# Recognition of a Fusarium PA14 domain-containing protein by a nanobody

The target, a PA14 domain-containing protein from Fusarium: MSSAQGFITSIQPGRFTATFNIDDSVYVFSGDVNPPTQPFQSNSATLEYNSVESLGGFQQFNGIIGSGNEVSFTFSDGTAIKGPLDIPVNPASQVSGTGSWSLN

The starting nanobody, numbered sequentially rather than by antibody convention: QVQLQESGGGLVQPGGSLRLSCAASGFTDGTTWDSWVRQAPGEGREWVSTIFVGDDSTYYADSVKGRFTIARDNVKNTLYLLMDSLKSDDTAVYYCARRAPGPYGRFYWGQGTQVTVSS

Structure prediction before any mutation:
Amino acid sequence: MSSAQGFITSIQPGRFTATFNIDDSVYVFSGDVNPPTQPFQSNSATLEYNSVESLGGFQQFNGIIGSGNEVSFTFSDGTAIKGPLDIPVNPASQVSGTGSWSLN
Amino acid sequence: QVQLQESGGGLVQPGGSLRLSCAASGFTDGTTWDSWVRQAPGEGREWVSTIFVGDDSTYYADSVKGRFTIARDNVKNTLYLLMDSLKSDDTAVYYCARRAPGPYGRFYWGQGTQVTVSS
Repeated sequence: MSSAQGFITSIQPGRFTATFNIDDSVYVFSGDVNPPTQPFQSNSATLEYNSVESLGGFQQFNGIIGSGNEVSFTFSDGTAIKGPLDIPVNPASQVSGTGSWSLN
Repeated sequence: QVQLQESGGGLVQPGGSLRLSCAASGFTDGTTWDSWVRQAPGEGREWVSTIFVGDDSTYYADSVKGRFTIARDNVKNTLYLLMDSLKSDDTAVYYCARRAPGPYGRFYWGQGTQVTVSS
């Protein structure tokens, strides 16, 4: 299990991006949450992954936004994204979603 | 330099109404979102409402849905929170928060305005 540091930002209702640097590459996950939530942001997010091969293509995830002032997404392949929230989200929302990884 | 200043708080009876204002300076227009957050005595911060600048979509905490309305006046660069049907549980210091536009947008917070709902 490897980890990388990055950030999560939501600038549209129900949509977010999560951005991580690994070596010389930038990995961006663009996702949609259901149900749509208030906007959220984590300036200090952690990506946990088995290999860079799992950071590709279309993905499905479940998550919790707001519990313990954190956001946490778990992908079906065991990849996880989590971080502290810069603004509170209450009550905590259990969400699911889809999205895709893109590479620089 | 970004500055946020809340006003409009005060003492109000249950069932009453207040309008909070948040005057902003130092921001430029762009895709972003503004929020109201409150903190009751001895409690953590609680999100109240958010408005997106781009499409004006609004979000409310369940505890305030149907009673509070968030709005922006882009000409005055002012964020509002219209509070109706106030309850004692709404007693708190209310803060506005604004995310600066851009990929590394920081949150800026005002100093707060006190709302007290007494029966």

Every structure and binding outcome here was computed, and none was measured.

## The CDR loops against target F7, P13 and Q41

Round 1 made the binder edits D55W, Y59Q and R99W, and computed binding fell sharply. Binder R99 had hydrogen-bonded to target T9 and Q41, while Y59 had rested on target P13 and D55 had lacked a steady partner. The variant could not be placed reliably, so its contacts were unknown.

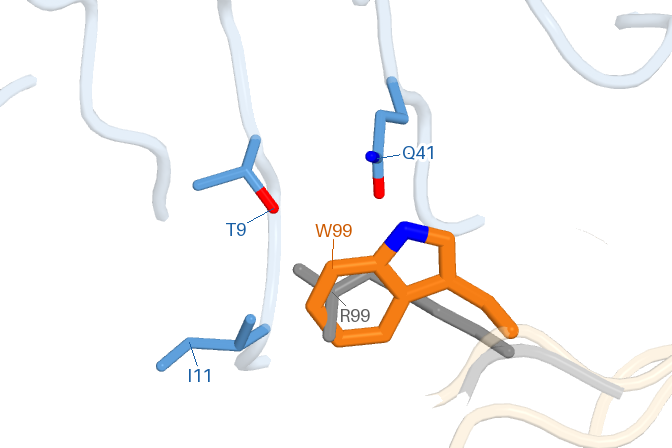
R99W overlaid on the earlier pose near target T9, I11 and Q41, with the old side chain gray, the new one orange and target residues blue. These views use one predicted model apiece and draw its polar contacts as dashes; the text goes by what most predictions agree on, which may be fewer bonds.

Round 2 applied R99F and Y104P to the starting design, making it far less likely to bind, by the model. The edits removed the side chain bonded to target T9 and Q41 and the ring lying against target F7. No dependable complex emerged to show which loss mattered.

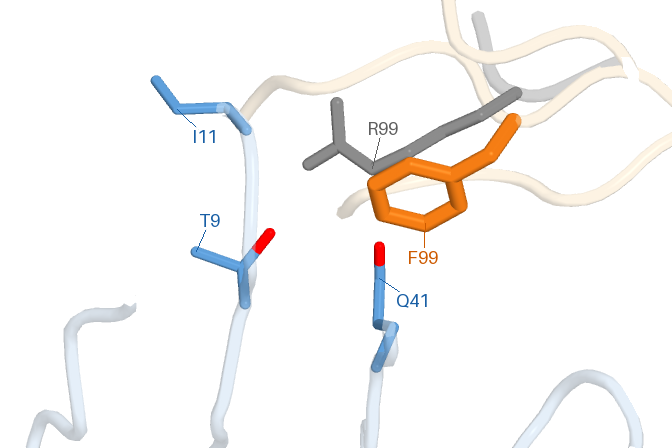
R99F on the earlier pose, near target T9, I11 and Q41.

In round 3, F52S, Y59H and P103Y were predicted to diminish binding greatly. Binder F52 had covered target I11, Q12, P13 and P39, a largely nonpolar patch that serine was probably too small to shield. However, the other edits also altered residues touching target P13 and F7, and the new placement was uncertain.

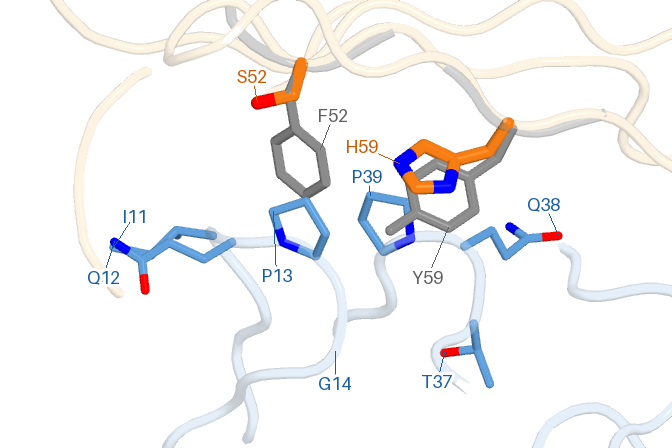
Y59H and F52S on the earlier pose, near target I11, Q12, P13 and P39.

With T31W, W33Q and G105H in round 4, computed binding again dropped steeply. Binder W33 had hydrogen-bonded to the backbone of target S10 and pressed against target P39, F40 and I87, while the backbone of binder G105 had bonded to target Q41. Losing the broad indole ring may have hurt, although no clear pose was available to confirm it.

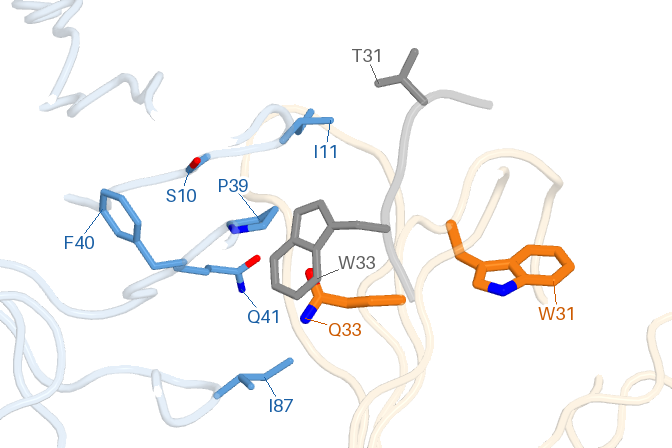
W33Q and T31W, with target S10, P39, F40 and I87.

Round 5 introduced D55N and Y104R, and computed binding went up. Binder R104 kept the tyrosine's contact with target F7 and added hydrogen bonding with target N43, involving the backbone of each residue. Arginine can lie along an aromatic ring while still donating hydrogen bonds. Position 55 had no steady contact before or after, so Y104R seemed the likelier contributor, though it was not tested alone. Both edits entered the running best.

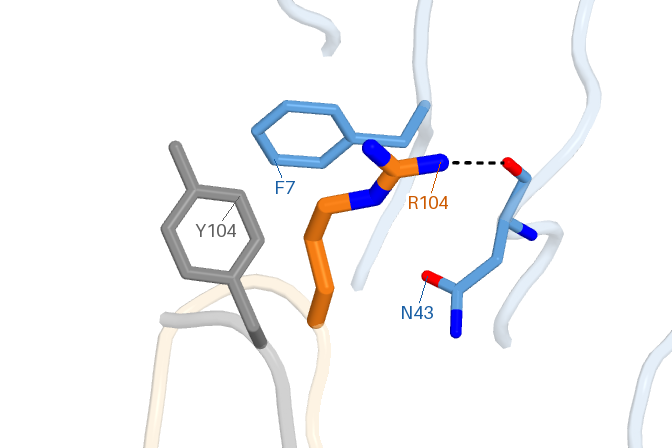
Y104R, with target F7 and N43.

## Around target I11, Q41 and D86

Round 6 combined T32Y, D56G and A100V, which left the nanobody much less likely to bind, by the model. None of the replaced residues had touched the target steadily, and the variant had no settled pose. The contacts did not explain this result.

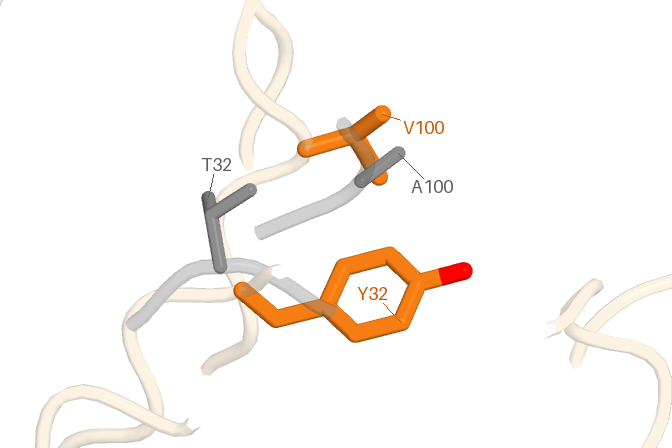
A100V and T32Y on the earlier pose, with no target residue close enough to draw.

Round 7 paired T32Y with R99L, and computed binding went far down. Leucine could not reproduce the arginine's side-chain hydrogen bond to target Q41. With no trustworthy complex, that loss could not be separated from the added bulk at binder position 32.

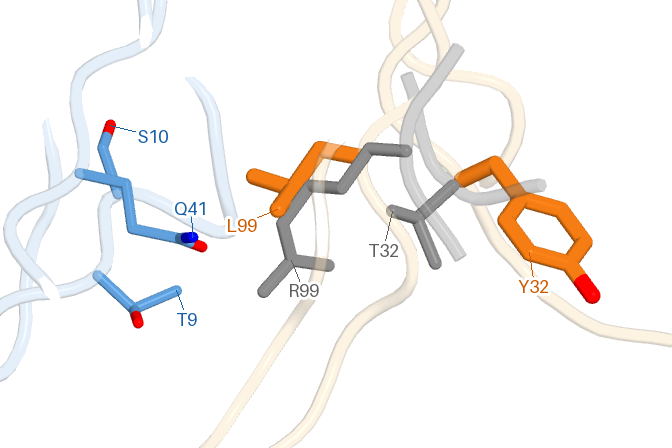
R99L and T32Y, with target T9, S10 and Q41.

The edits of round 8, T50L, R99T and F107K, were predicted to diminish binding severely. Binder T50 had met target P39, R99 had bonded to target Q41, and F107 had lain across target Q41, D86 and I87. A charged lysine may have been poorly suited beside nonpolar I87, even with D86 nearby, but the new contacts were unresolved.

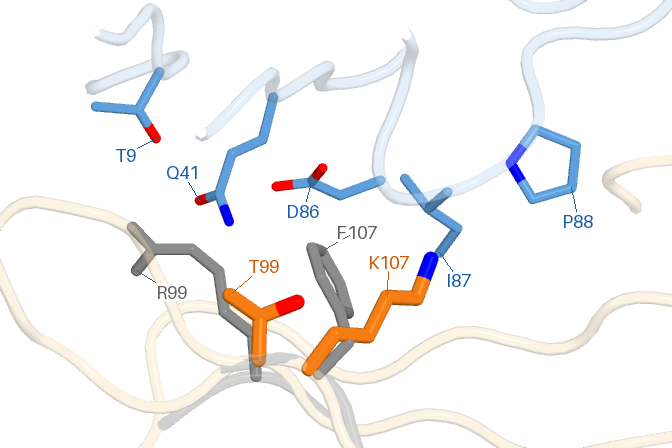
F107K and R99T on the earlier pose, near target Q41, D86 and I87.

Round 9 tried R99L with F107L, a pair predicted to boost binding. Binder L99 gave up the hydrogen bond to target Q41 and only grazed target T9, S10 and Q41, while L107 kept the contact with target D86. Meanwhile, the backbone of binder R104 switched its hydrogen bond from target N43 to Q41. The smaller side chains may have let CDR3 settle differently, giving Q41 a replacement partner. Arginine at 99 was evidently dispensable in this setting, and both leucines joined the running best.

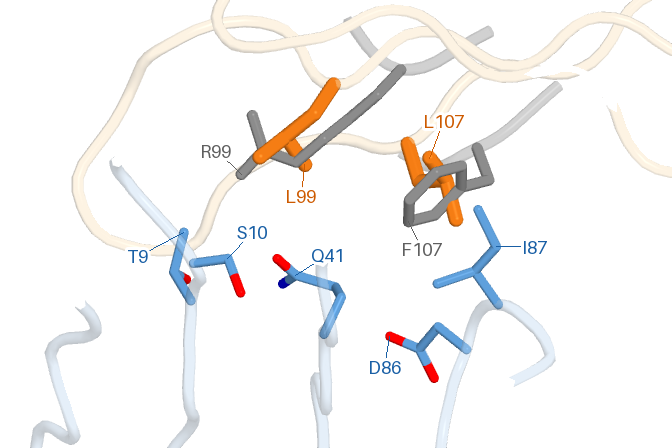
F107L and R99L, with target T9, Q41, D86 and I87.

Under T32Y and F52I, in round 10, computed binding fell heavily. Binder T32 by then sat against target I11, where tyrosine may have been too large. Isoleucine also lacked the flat ring that binder F52 had presented to target Q12, P13 and P39. Without a reliable pose, both explanations stayed tentative.

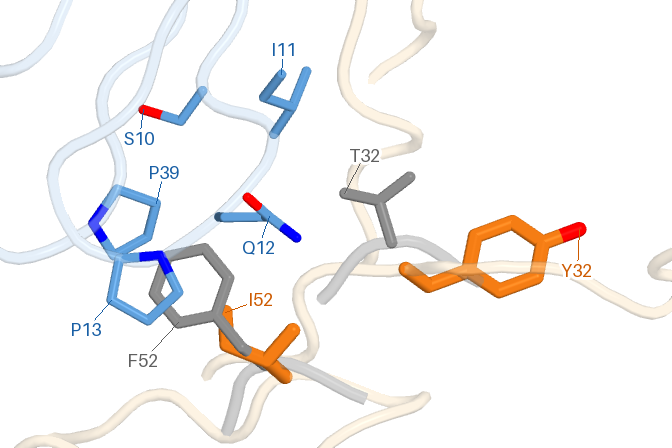
F52I and T32Y on the earlier pose, near target I11, Q12, P13 and P39.

Round 11 altered CDR3 with P103I, G105T and L107W; by the model, the result was far less likely to bind. Binder P103 had leaned on target F7, G105 had brushed target T9 and Q41, and L107 had met target D86. Each replacement was larger and may have crowded the loop, though the variant's placement was unclear.

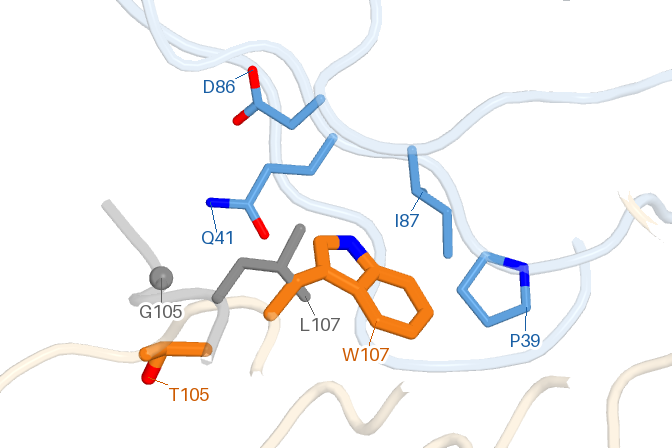
L107W and G105T, with target P39, Q41, D86 and I87.

In round 12, T32Y and G54D sent computed binding sharply down. Binder T32 had adjoined target I11, G54 had made no lasting contact, and the variant yielded no convincing complex. T32Y had now accompanied large losses with several different partners, suggesting that tyrosine fitted poorly here, although it was never isolated.

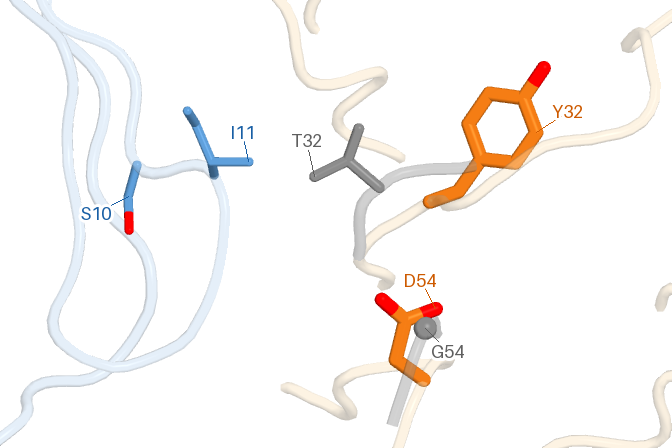
T32Y and G54D, with target S10 and I11.

## The surface around target P13 and P39, and the CDR3 flank

Round 13 brought S35I, N55F and Y59R, and the nanobody became more likely to bind, by the model. Where binder S35 had only skimmed target P39 and I87, isoleucine nestled against both, plausibly filling a nonpolar gap. Binder R59 lay against target T37, whereas the tyrosine had met P13, and binder F55 lightly touched target Q12 and P13. Binder V37 lost its contact with target I87. The edits shared the credit and were all carried into the running best.

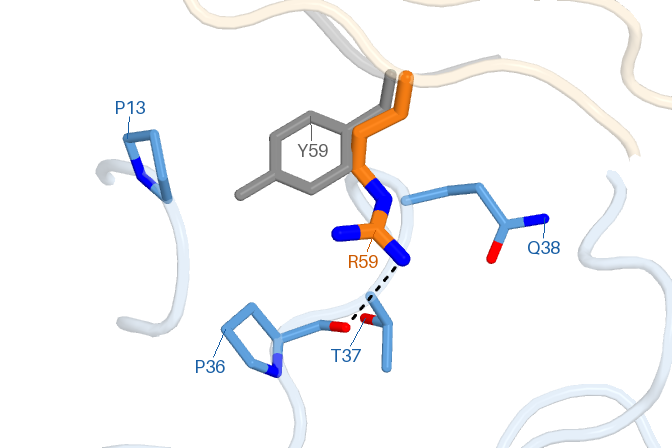
Y59R, with target P13, P36, T37 and Q38.

F52S, R104P and G105P followed in round 14 and were predicted to diminish binding greatly. Both prolines contacted target F7, but binder S52 merely brushed target I11, where phenylalanine had covered Q12 and P13. This fitted the earlier losses when F52 was replaced, although adjacent prolines may also have constrained CDR3.

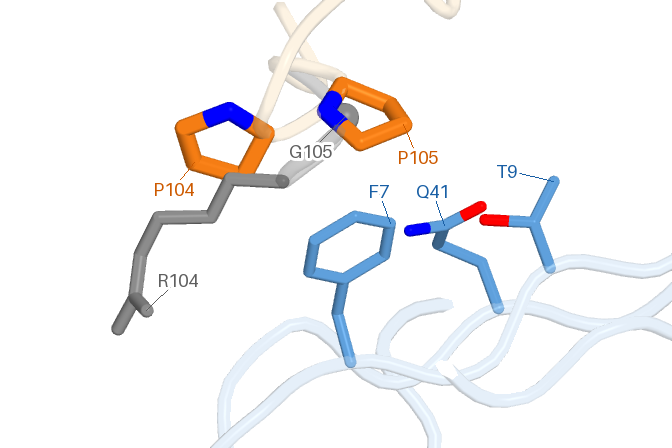
R104P and G105P near target F7, T9 and Q41, with the old binder overlaid on the new pose.

Round 15 tested W33Y and F55N, and computed binding plunged. Binder W33 had spanned target S10 through P13 as well as P39. The variant docked differently, with Y33 bonded to the backbone of target Q5 and resting on target N21, and N55 bonded to target D24. These new hydrogen bonds apparently did not make up for the original fit.

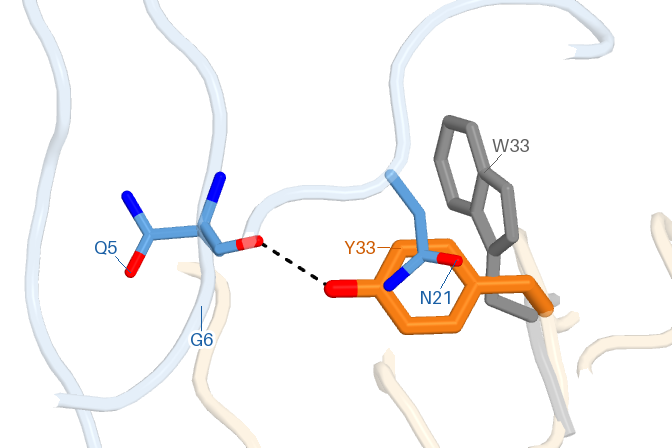
W33Y near target Q5, G6 and N21, with the old binder overlaid on the new pose.

After L99W and L107I in round 16, the design was much less likely to bind, by the model. Binder L99 had sat loosely among target T9, S10, P39, Q41 and I87, and L107 against target D86 and I87. The new pose was uncertain, but the loss echoed those of the earlier variants with an aromatic residue at 99, suggesting limited room for a ring.

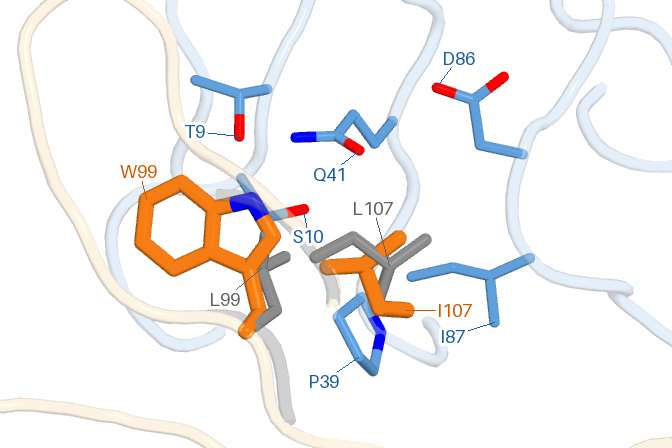
L99W and L107I on the earlier pose, near target T9, Q41, D86 and I87.

Round 17 made the edits F55S and R104Y, and computed binding went down. The nanobody adopted a different pose, in which binder position 55 exchanged light contact with target Q12 and P13 for a hydrogen bond to target D24. Binder Y104 had no steady partner, whereas arginine had rested on target F7. Tyrosine had reached F7 in the starting design, so its chemistry alone did not explain the shift.

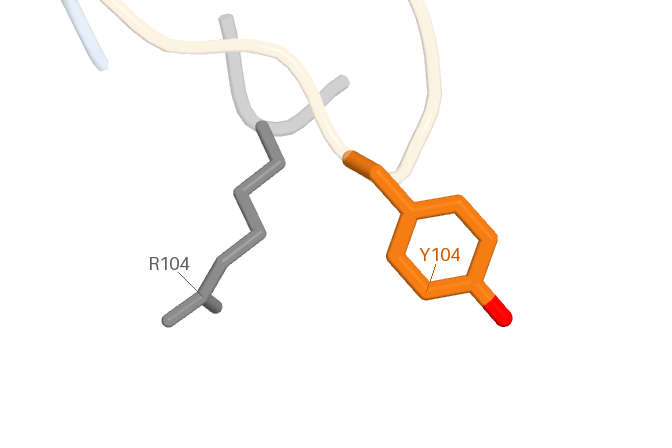
R104Y, with the old binder overlaid on the new pose and no target residue close enough to draw.

## The interface as a whole

The overall best was the design from round 13, carrying S35I, D55F (by way of N55), Y59R, R99L, Y104R and F107L. By the model, it was far more likely to bind than the starting nanobody, and its interface was predicted with confidence.

Its sequence: QVQLQESGGGLVQPGGSLRLSCAASGFTDGTTWDIWVRQAPGEGREWVSTIFVGFDSTRYADSVKGRFTIARDNVKNTLYLLMDSLKSDDTAVYYCARLAPGPRGRLYWGQGTQVTVSS

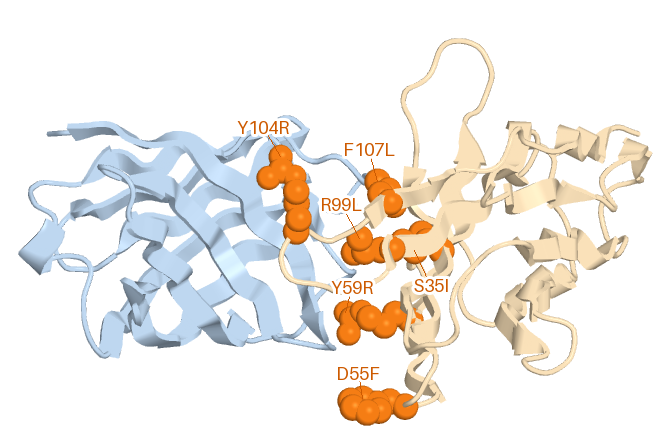
The final complex, with the target pale blue, the binder pale orange and side chains that differ from the start as orange spheres.

The predictions favored a mostly nonpolar binding face over the target's prolines and isoleucines. Aromatic binder residues W33 and F52 covered the target stretch from S10 to P13, while binder I35 and T50 met target P39, with I35 also reaching target I87. The framework took part as well: binder V37, R45 and W47 gathered around target P88, and W47 also touched target Q38 and bonded through its backbone to target N90.

Elsewhere, the favored combination had leucines at binder positions 99 and 107, and long arginine side chains at 59 and 104 against target T37 and F7, respectively. The predictions disfavored variants that replaced binder W33, F52 or G105, or that placed tyrosine at 32 or an aromatic ring at 99. Because every round combined edits, these preferences were inferred from combinations and remained unproven for any single residue.